Reading side-chain changes in an antibody against a small predicted protein

The target is the product of a predicted open reading frame, and the sequence used here may be just one domain of it. The antibody's site spans strands and loops around the middle of the chain and toward its C-terminal end, along with nearby helical residues and a stretch near the N-terminus.

Target sequence: MARYMREDLRNDLKGINEVAKERGKVTYLEAQGRNGYTGLDEYSSITNRCIRTIKCGTPKECLHAALEWAI

The binder is an antibody Fv, made of a heavy-chain and a light-chain variable domain.

Starting design: VH: QVQLVQSGAEVKKPGSSVKVSCKASGGTLSNYFVSWVRQAPGQGLEWMGGIDPIEGIANYAQKFQGRVTITADESTSTAYMELSSLRSEDTAVYYCARTPDYFYYSDDDDYEPSEIWGQGTTVTVSS VL: QSALTQPASVSASPGQSITISCTGTSSNIGYKYPVSWYQQHPGKAPKLLIFDDNKRPSGVSHRFSGSKSGNTASLTISGLQAEDEADYYCSSADDDNRNVFGTGTKVTVL

A model of the two together, with the target as the first chain:
């Protein structure tokens, strides 16, 4: 079975962030390691600082949260 | 079978430092998060910090910030925790644990590879 | 301190079910962060029972189940057995990529 890893999420976030930018968001998402999980964080496009955590969990759970965030 | 084997018990004087090792026998620490957790006699579990070898970053509980240093040596599959400026209240059993990345799931079920704990290292701080 | 709050003790007779609560210190920590549960027998290292709120590692009895609602996670032990007499801890993460354990619950089988 194919694994969905943190790096696959990082690649998918590139497309998600491009769509969000086209729709006028001034924030973007990044993924990072969090104590054996993946953290999905929202950053300001102006300051490049973390605003908040959207979700901490598996990469698939974080992908789900990223897609919901982008709607 | 992978085991985490920790260094032996230590008796230390106040003001000194202790460095505890945690070696993965029959496996690796690469691609795993490594935590250090302590437990004083009769007390609960207390997370001290950990290191993410993929990101190369250690994080520490605020209580230990400035006194604890966590490192890993991939060539020897060994993690280290050093606690400085020891006090009597640092008397505890110190555990390491290897947590697999939870990003891997088989379509067959909802399990993940098991989390592995070391045997514990007793550190006694006495004058 | 940012320790997660658990009841100090819970007791029940063999065959009964018990639930141990684990309450966070902010309204959204439990929502965003996965909860783990650990069992610890005297003199032993902790053993992972539940991860990612409600998932069981291979080899953990189906009598153990986890759930989460709002800022409170729960561990349920059904069909209580003598060997379930132990200390139980929840754990979760926070916004600063730090872990925190709960205060611990001693389970006594009557």
């Amino acid at each position: 079975m194919a694994r969905y890893m943190r790096e696959d999420l990082r690649n998918d976030l590139k497309g998600i962030n491009e769509v969000a930018k086209e729709r006028g968001k001034v924030t973007y998402l990044e993924a990072q390691g969090r104590n054996g999980y993946t953290g999905l964080d929202e950053y300001s496009s102006i300051t490049n600082r973390c605003i908040r955590t959207i979700k901490c969990g598996t990469p698939k759970e974080c992908l789900h949260a990223a897609l919901e965030w982008a709607i | 079978q992978v085991q985490l084997v920790q260094s032996g018990a230590e008796v230390k004087k106040p003001g000194s430092s202790v460095k505890v090792s945690c070696k993965a026998s029959g496996g690796t620490l690469s691609n795993y998060f490594v935590s250090w957790v302590r437990q004083a006699p009769g007390q609960g579990l207390e997370w001290m910090g950990g290191i993410d070898p993929i990101e190369g970053i250690a994080n520490y509980a605020q209580k230990f910030q400035g006194r604890v240093t966590i490192t890993a040596d991939e060539s020897t599959s060994t993690a280290y925790m050093e606690l400085s400026s020891l006090r009597s209240e640092d008397t505890a059993v110190y555990y390491c644990a290897r947590t697999p990345d939870y990003f891997y799931y088989s379509d067959d079920d909802d399990y993940e590879p098991s989390e592995i704990w070391g045997q514990g290292t007793t550190v006694t701080v006495s004058s | 301190q940012s320790a997660l709050t658990q009841p100090a003790s819970v007791s029940a007779s063999p065959g009964q079910s018990i639930t141990i609560s684990c309450t966070g210190t902010s309204s959204n920590i439990g929502y965003k962060y996965p909860v783990s549960w650990y069992q610890q027998h005297p003199g032993k290292a902790p053993k992972l029972l539940i991860f990612d709120d409600n998932k069981r590692p291979s080899g953990v009895s189906h009598r153990f189940s986890g759930s989460k609602s709002g800022n409170t996670a729960s561990l349920t032990i059904s069909g209580l057995q003598a060997e379930d007499e132990a200390d139980y801890y929840c754990s979760s993460a926070d916004d600063d990529n730090r872990n925190v354990f709960g205060t611990g619950t001693k389970v006594t089988v009557l």

Residues are numbered sequentially along each chain, not by an antibody numbering scheme. All structures and effects on binding here are computed predictions, not measurements.

In the starting model, the light-chain CDR1 loop lies along target Thr53, Ile54 and Cys56, and the light-chain CDR3 loop meets target Arg34 and Asn35. Heavy-chain Tyr102 forms a backbone hydrogen bond with target Gly36, while heavy-chain Glu55 and Asp101 form salt bridges with target Arg6. Each mutant is made from the current lead, the best design up to that point, and compared with it.

The first mutant changes heavy-chain aspartate 107 to tyrosine, and predicted binding is essentially unchanged. Neither residue keeps a steady contact with the target from this part of CDR3. An aromatic ring offers plenty of surface, but it seems to have nothing to rest against here. The starting design remains the current lead.

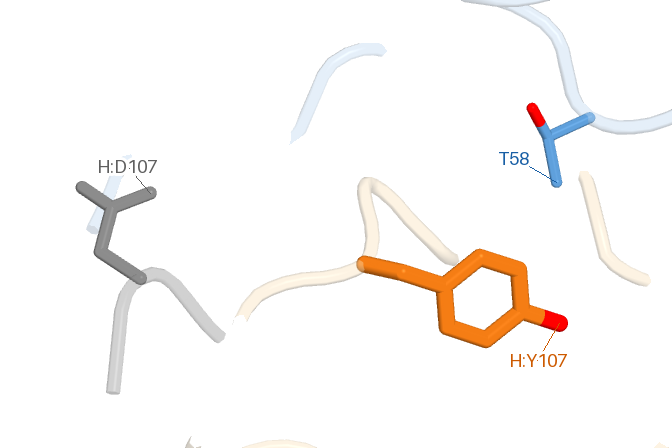
Heavy-chain aspartate 107 to tyrosine near target Thr58, with the earlier binder laid onto the new pose; in all close-ups the old side chain is gray, the new one orange and target residues blue. Throughout, dashed lines are the polar contacts of just the one model drawn; the text follows the consensus of the predictions, so the two can differ.

Changing light-chain aspartate 95 to asparagine brings a large predicted loss. Asp95, in CDR3, has no steady target contact, yet the mutant cannot be placed on the target with confidence. The contacts do not explain this. Since the two residues are nearly the same shape, the charge may matter, perhaps for the conformation of the loop. Asp95 stays.

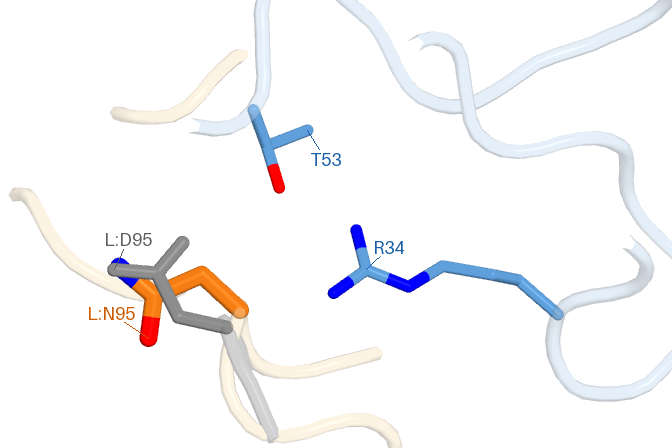
Light-chain aspartate 95 to asparagine, laid onto the earlier design's pose, with target Arg34 and Thr53.

Heavy-chain aspartate 101 to serine is predicted to impair binding. The aspartate, in CDR3, forms a salt bridge with target Arg6, and the serine mutant has no reliable bound structure. Serine is short and neutral, so the likely cause is the loss of a negative partner for the arginine. The change is dropped.

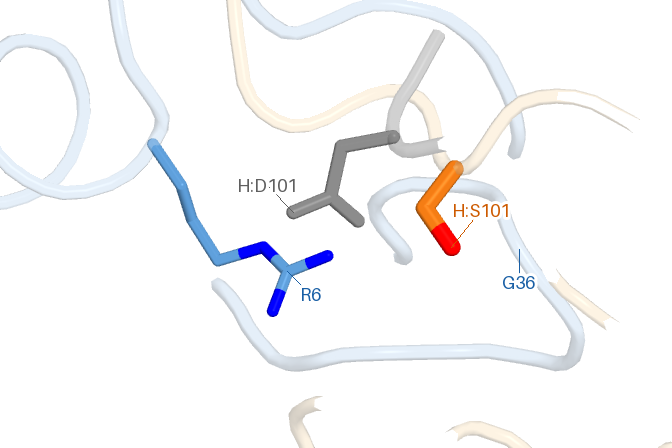
Heavy-chain aspartate 101 to serine, with target Arg6 and Gly36.

Light-chain alanine 93 to leucine gives a predicted gain. From its place in CDR3, alanine makes no steady contact, whereas leucine reaches target Asn35 and rests against it. The longer side chain probably fills space that a methyl group leaves empty. Even a polar residue such as asparagine offers surface for this kind of close fit. The Leu93 mutant becomes the current lead.

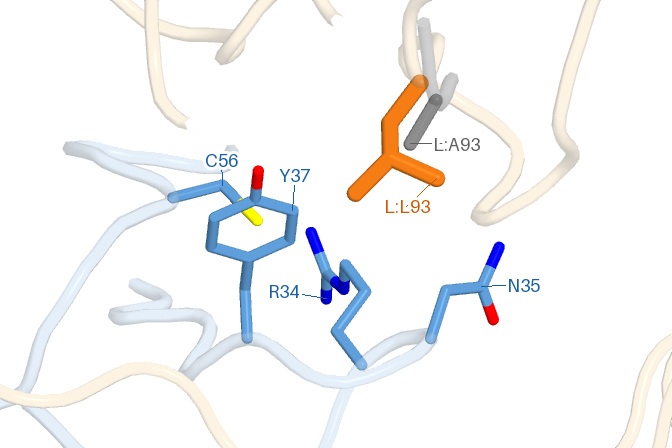
Light-chain alanine 93 to leucine, with target Arg34, Asn35, Tyr37 and Cys56.

With light-chain asparagine 97 changed to lysine, the prediction is a large loss. In the current lead, this CDR3 asparagine lies against target Arg34 and hydrogen-bonds to it. Lysine loses that contact and keeps only a hydrogen bond from its backbone to target Asn35, plausibly because its positive charge is unwelcome beside an arginine.

The rest of the interface shifts too. Heavy-chain Tyr102 leaves target Tyr37 for Met5, heavy-chain Phe103 moves from target Met5 to Thr58, and light-chain Tyr31 loses its backbone hydrogen bond to target Lys55. A new hydrogen bond from heavy-chain Asn59 to target Asn35 does not appear to compensate, and Asn97 is kept.

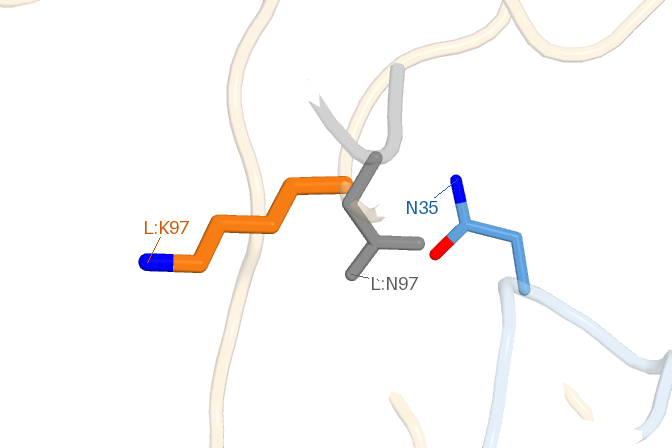
Light-chain asparagine 97 to lysine beside target Asn35, with the earlier binder laid onto the new pose.

Light-chain leucine 93 to tyrosine is predicted to impair binding severely. Leucine sits against target Asn35, but with tyrosine the complex has no dependable arrangement. The space that accepts leucine may be too tight for a long, rigid ring with a hydroxyl at its tip. Leucine stays.

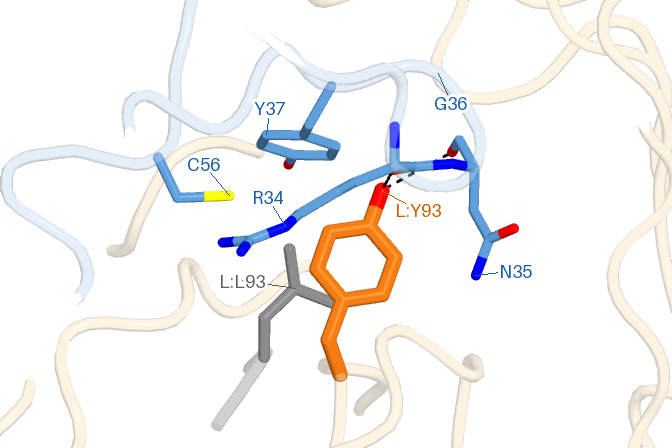
Light-chain leucine 93 to tyrosine, with target Arg34, Asn35, Gly36, Tyr37 and Cys56.

A large predicted loss follows the change of light-chain tyrosine 33 to serine. This CDR1 tyrosine covers target Thr53 and Cys56, and without it the antibody's position becomes uncertain. Serine retains a hydroxyl but none of the broad, flat surface, which suggests that the ring is what this target strand needs. The current lead keeps Tyr33.

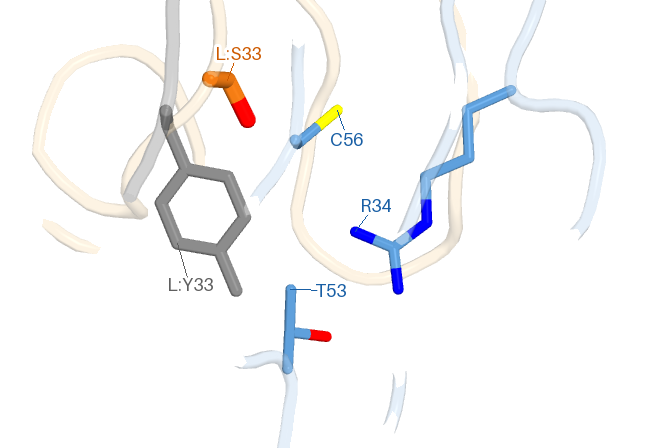
Light-chain tyrosine 33 to serine, with target Arg34, Thr53 and Cys56.

In the same loop, light-chain tyrosine 31 to alanine yields a predicted loss. Tyr31 both lies against target Lys55 and hydrogen-bonds to it through its own backbone. Alanine preserves the hydrogen bond and gives up the side-chain contact. This points to a contribution from the ring itself, since aromatic faces pair well with the long hydrocarbon stem of lysine. Tyr31 is retained.

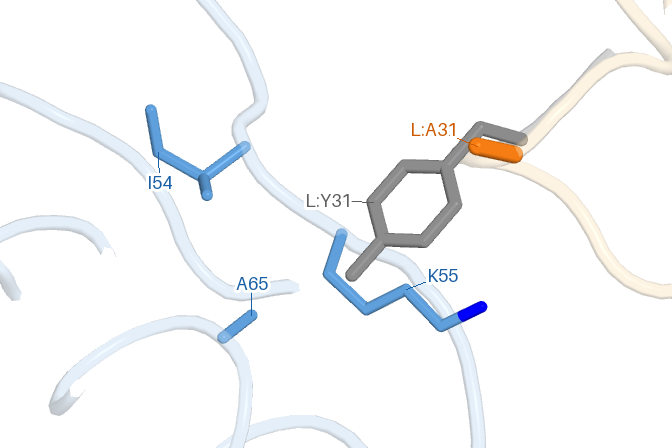
Light-chain tyrosine 31 to alanine, with target Ile54, Lys55 and Ala65.

Heavy-chain tyrosine 104 to valine leaves predicted binding about where it was. Although this CDR3 tyrosine touches target Arg3 in the starting model, it has no steady contact in the current lead, and valine only grazes target Tyr4 and Met5. Unlike the light-chain CDR1 tyrosines, this ring seems to contribute little. With no advantage to valine, the current lead stands.

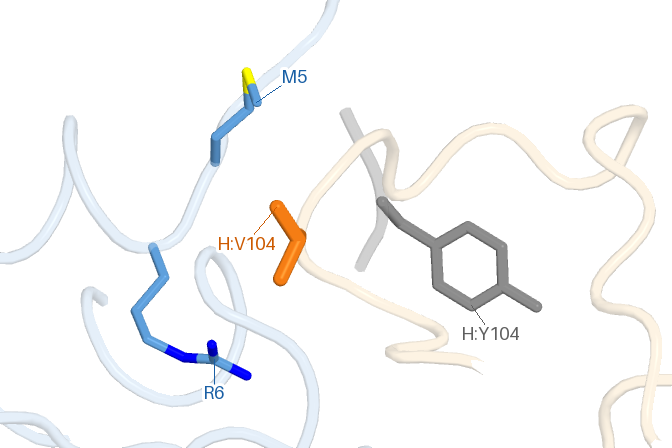
Heavy-chain tyrosine 104 to valine near target Met5 and Arg6, with the earlier binder laid onto the new pose.

Next door, heavy-chain phenylalanine 103 to glutamate is predicted to improve binding. Phenylalanine rests against target Met5 and Pro59. Glutamate keeps the Pro59 contact and lies along target Arg6, forming a salt bridge with it and a hydrogen bond to its backbone. A carboxylate on a flexible stem can satisfy polar groups that a phenyl ring cannot, which probably outweighs the smaller hydrophobic surface. Glu103 joins Leu93 in the current lead.

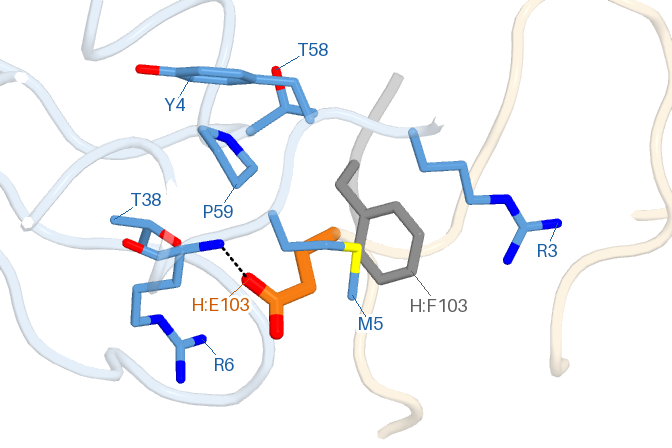
Heavy-chain phenylalanine 103 to glutamate, with target residues including Met5, Arg6 and Pro59.

Light-chain aspartate 94 to alanine makes no clear difference to predicted binding. Neither residue has a steady target contact from this CDR3 position, although neighboring Leu93 picks up a contact with target Arg34. The change is not adopted. Compare it with the change at Asp95: two adjacent aspartates, both without steady contacts, can respond very differently when their charge is removed.

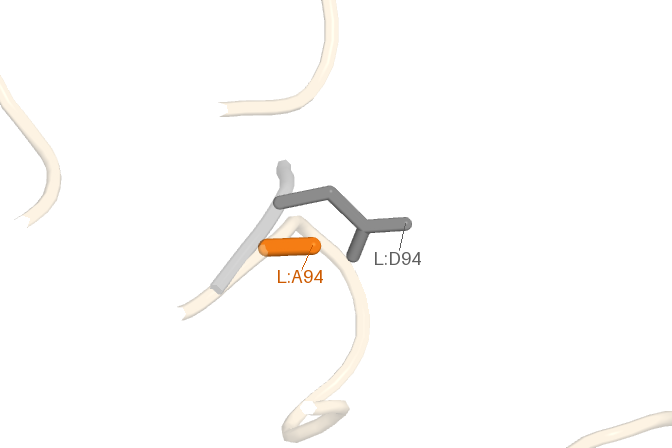
Light-chain aspartate 94 to alanine, with no target residue close enough to be drawn.

Changing heavy-chain phenylalanine 33 to proline produces a predicted gain. Both residues contact target Asn35 from CDR1, so the visible differences lie elsewhere. Light-chain Lys32 trades its contact with target Ile54 for one with Thr53, including a hydrogen bond to that residue's backbone. Light-chain Leu93 now reaches target Arg34, while light-chain Asn99 loses a hydrogen bond to target Asn35. The compact proline may let the antibody settle differently, or may stiffen its loop, but the contacts do not establish the cause. Pro33 is carried into the current lead.

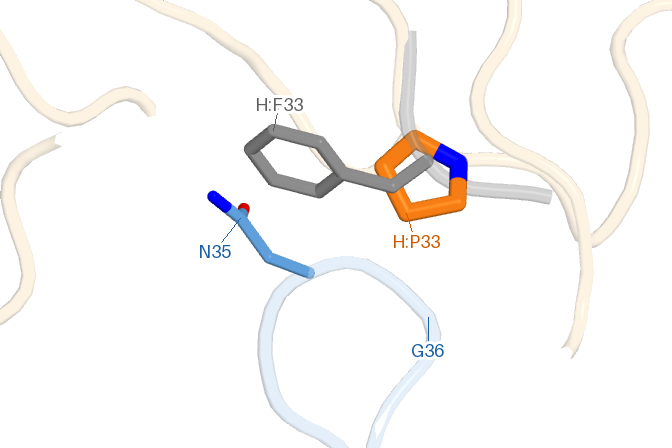
Heavy-chain phenylalanine 33 to proline, with target Asn35 and Gly36.

Light-chain leucine 93 to isoleucine is predicted to be roughly neutral. Leucine now touches both target Arg34 and Asn35, whereas isoleucine touches only Asn35, and light-chain Lys32 slides from target Thr53 back to Ile54. The two isomers share their size and nonpolar character, which seem to matter more than where they branch. Leucine remains in place.

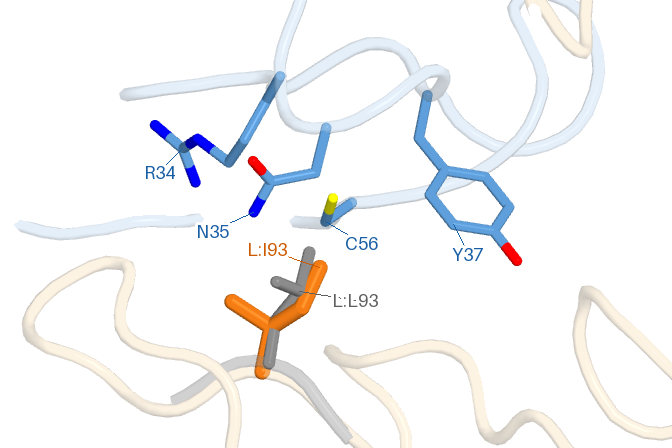
Light-chain leucine 93 to isoleucine, with target Arg34, Asn35, Tyr37 and Cys56.

For light-chain proline 34 to tyrosine, the outcome is a large predicted loss. This CDR1 proline nestles against target Tyr37 and Cys56, and the mutant has no trustworthy bound position. Tyrosine is probably too bulky for the spot, and it also removes the backbone constraint that proline places on the loop. Pro34 is kept.

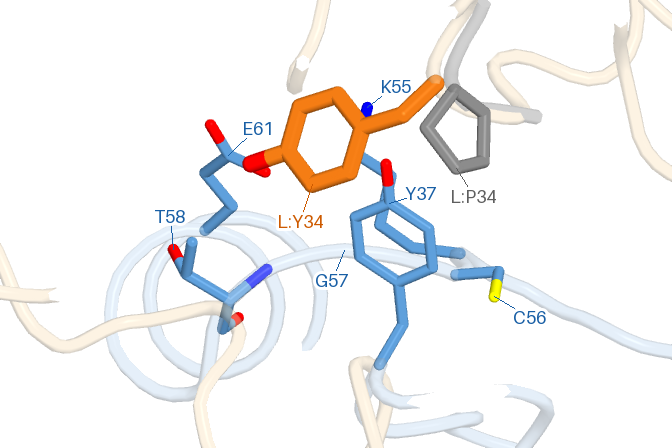
Light-chain proline 34 to tyrosine, laid onto the earlier design's pose, with target residues including Tyr37, Cys56 and Glu61.

Light-chain leucine 93 to arginine is predicted to weaken binding. In place of leucine's close fit against target Arg34 and Asn35, arginine hydrogen-bonds to the backbones of both and leans on target Tyr37. Light-chain Lys32 again moves from target Thr53 to Ile54. The new hydrogen bonds may not repay the cost of confining a charged group near target Arg34. The current lead is unchanged.

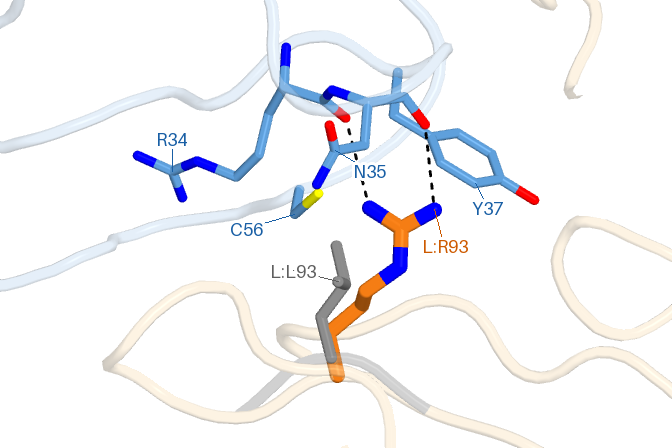
Light-chain leucine 93 to arginine, with target Arg34, Asn35, Tyr37 and Cys56.

The change of light-chain leucine 93 to serine results in a large predicted loss. Serine makes no steady target contact, so the fit against Arg34 and Asn35 disappears, and light-chain Lys32 loses its contact with target Thr53. Like the original alanine, serine appears too short to fill the space. The change is discarded.

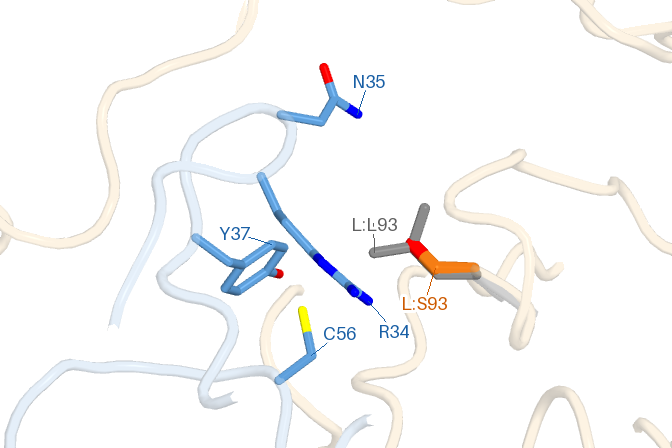
Light-chain leucine 93 to serine, with target Arg34, Asn35, Tyr37 and Cys56.

The best design overall combines light-chain alanine 93 to leucine, heavy-chain phenylalanine 103 to glutamate and heavy-chain phenylalanine 33 to proline. It shows a large predicted gain over the starting design, and its interface is modelled with confidence.

Final design: VH: QVQLVQSGAEVKKPGSSVKVSCKASGGTLSNYPVSWVRQAPGQGLEWMGGIDPIEGIANYAQKFQGRVTITADESTSTAYMELSSLRSEDTAVYYCARTPDYEYYSDDDDYEPSEIWGQGTTVTVSS VL: QSALTQPASVSASPGQSITISCTGTSSNIGYKYPVSWYQQHPGKAPKLLIFDDNKRPSGVSHRFSGSKSGNTASLTISGLQAEDEADYYCSSLDDDNRNVFGTGTKVTVL

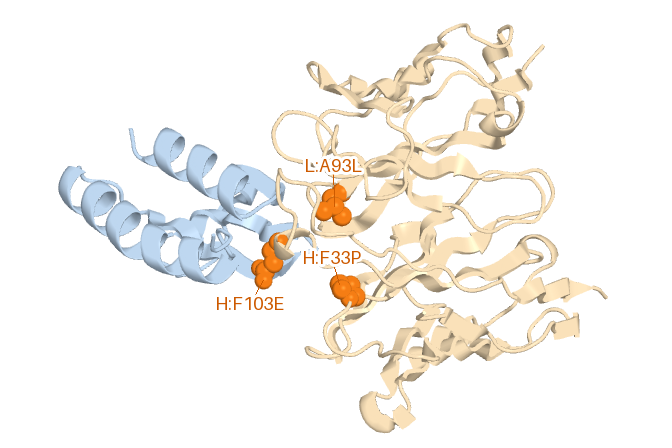
The whole final complex, with the target in pale blue, the binder in pale orange and the side chains that differ from the start as orange spheres.

Against this target, the predictions favor a light-chain CDR1 that fits closely along the strand from target Thr53 to Cys56. That means aromatic rings at positions 31 and 33 and a compact proline at 34. Backbone hydrogen bonds from light-chain Lys32 to target Cys56 and from heavy-chain Tyr102 to target Gly36 appear in both the starting and final models, though neither position was varied.

Around target Arg34 and Asn35, the predictions favor a medium-sized aliphatic residue, leucine or isoleucine, at light-chain 93, a neutral hydrogen-bonding asparagine at light-chain 97, and proline over phenylalanine at heavy-chain 33. Near target Arg6 they favor acidic side chains: glutamate at heavy-chain 103, and aspartate at 101, which was tested only in the starting design. Light-chain Asp95 is also worth keeping despite its lack of steady contact, while heavy-chain 104 and 107 and light-chain 94 tolerate the changes tried. The predictions argue against positive charge beside target Arg34, bulky rings at light-chain 34 or 93, and small side chains at light-chain 31, 33 or 93.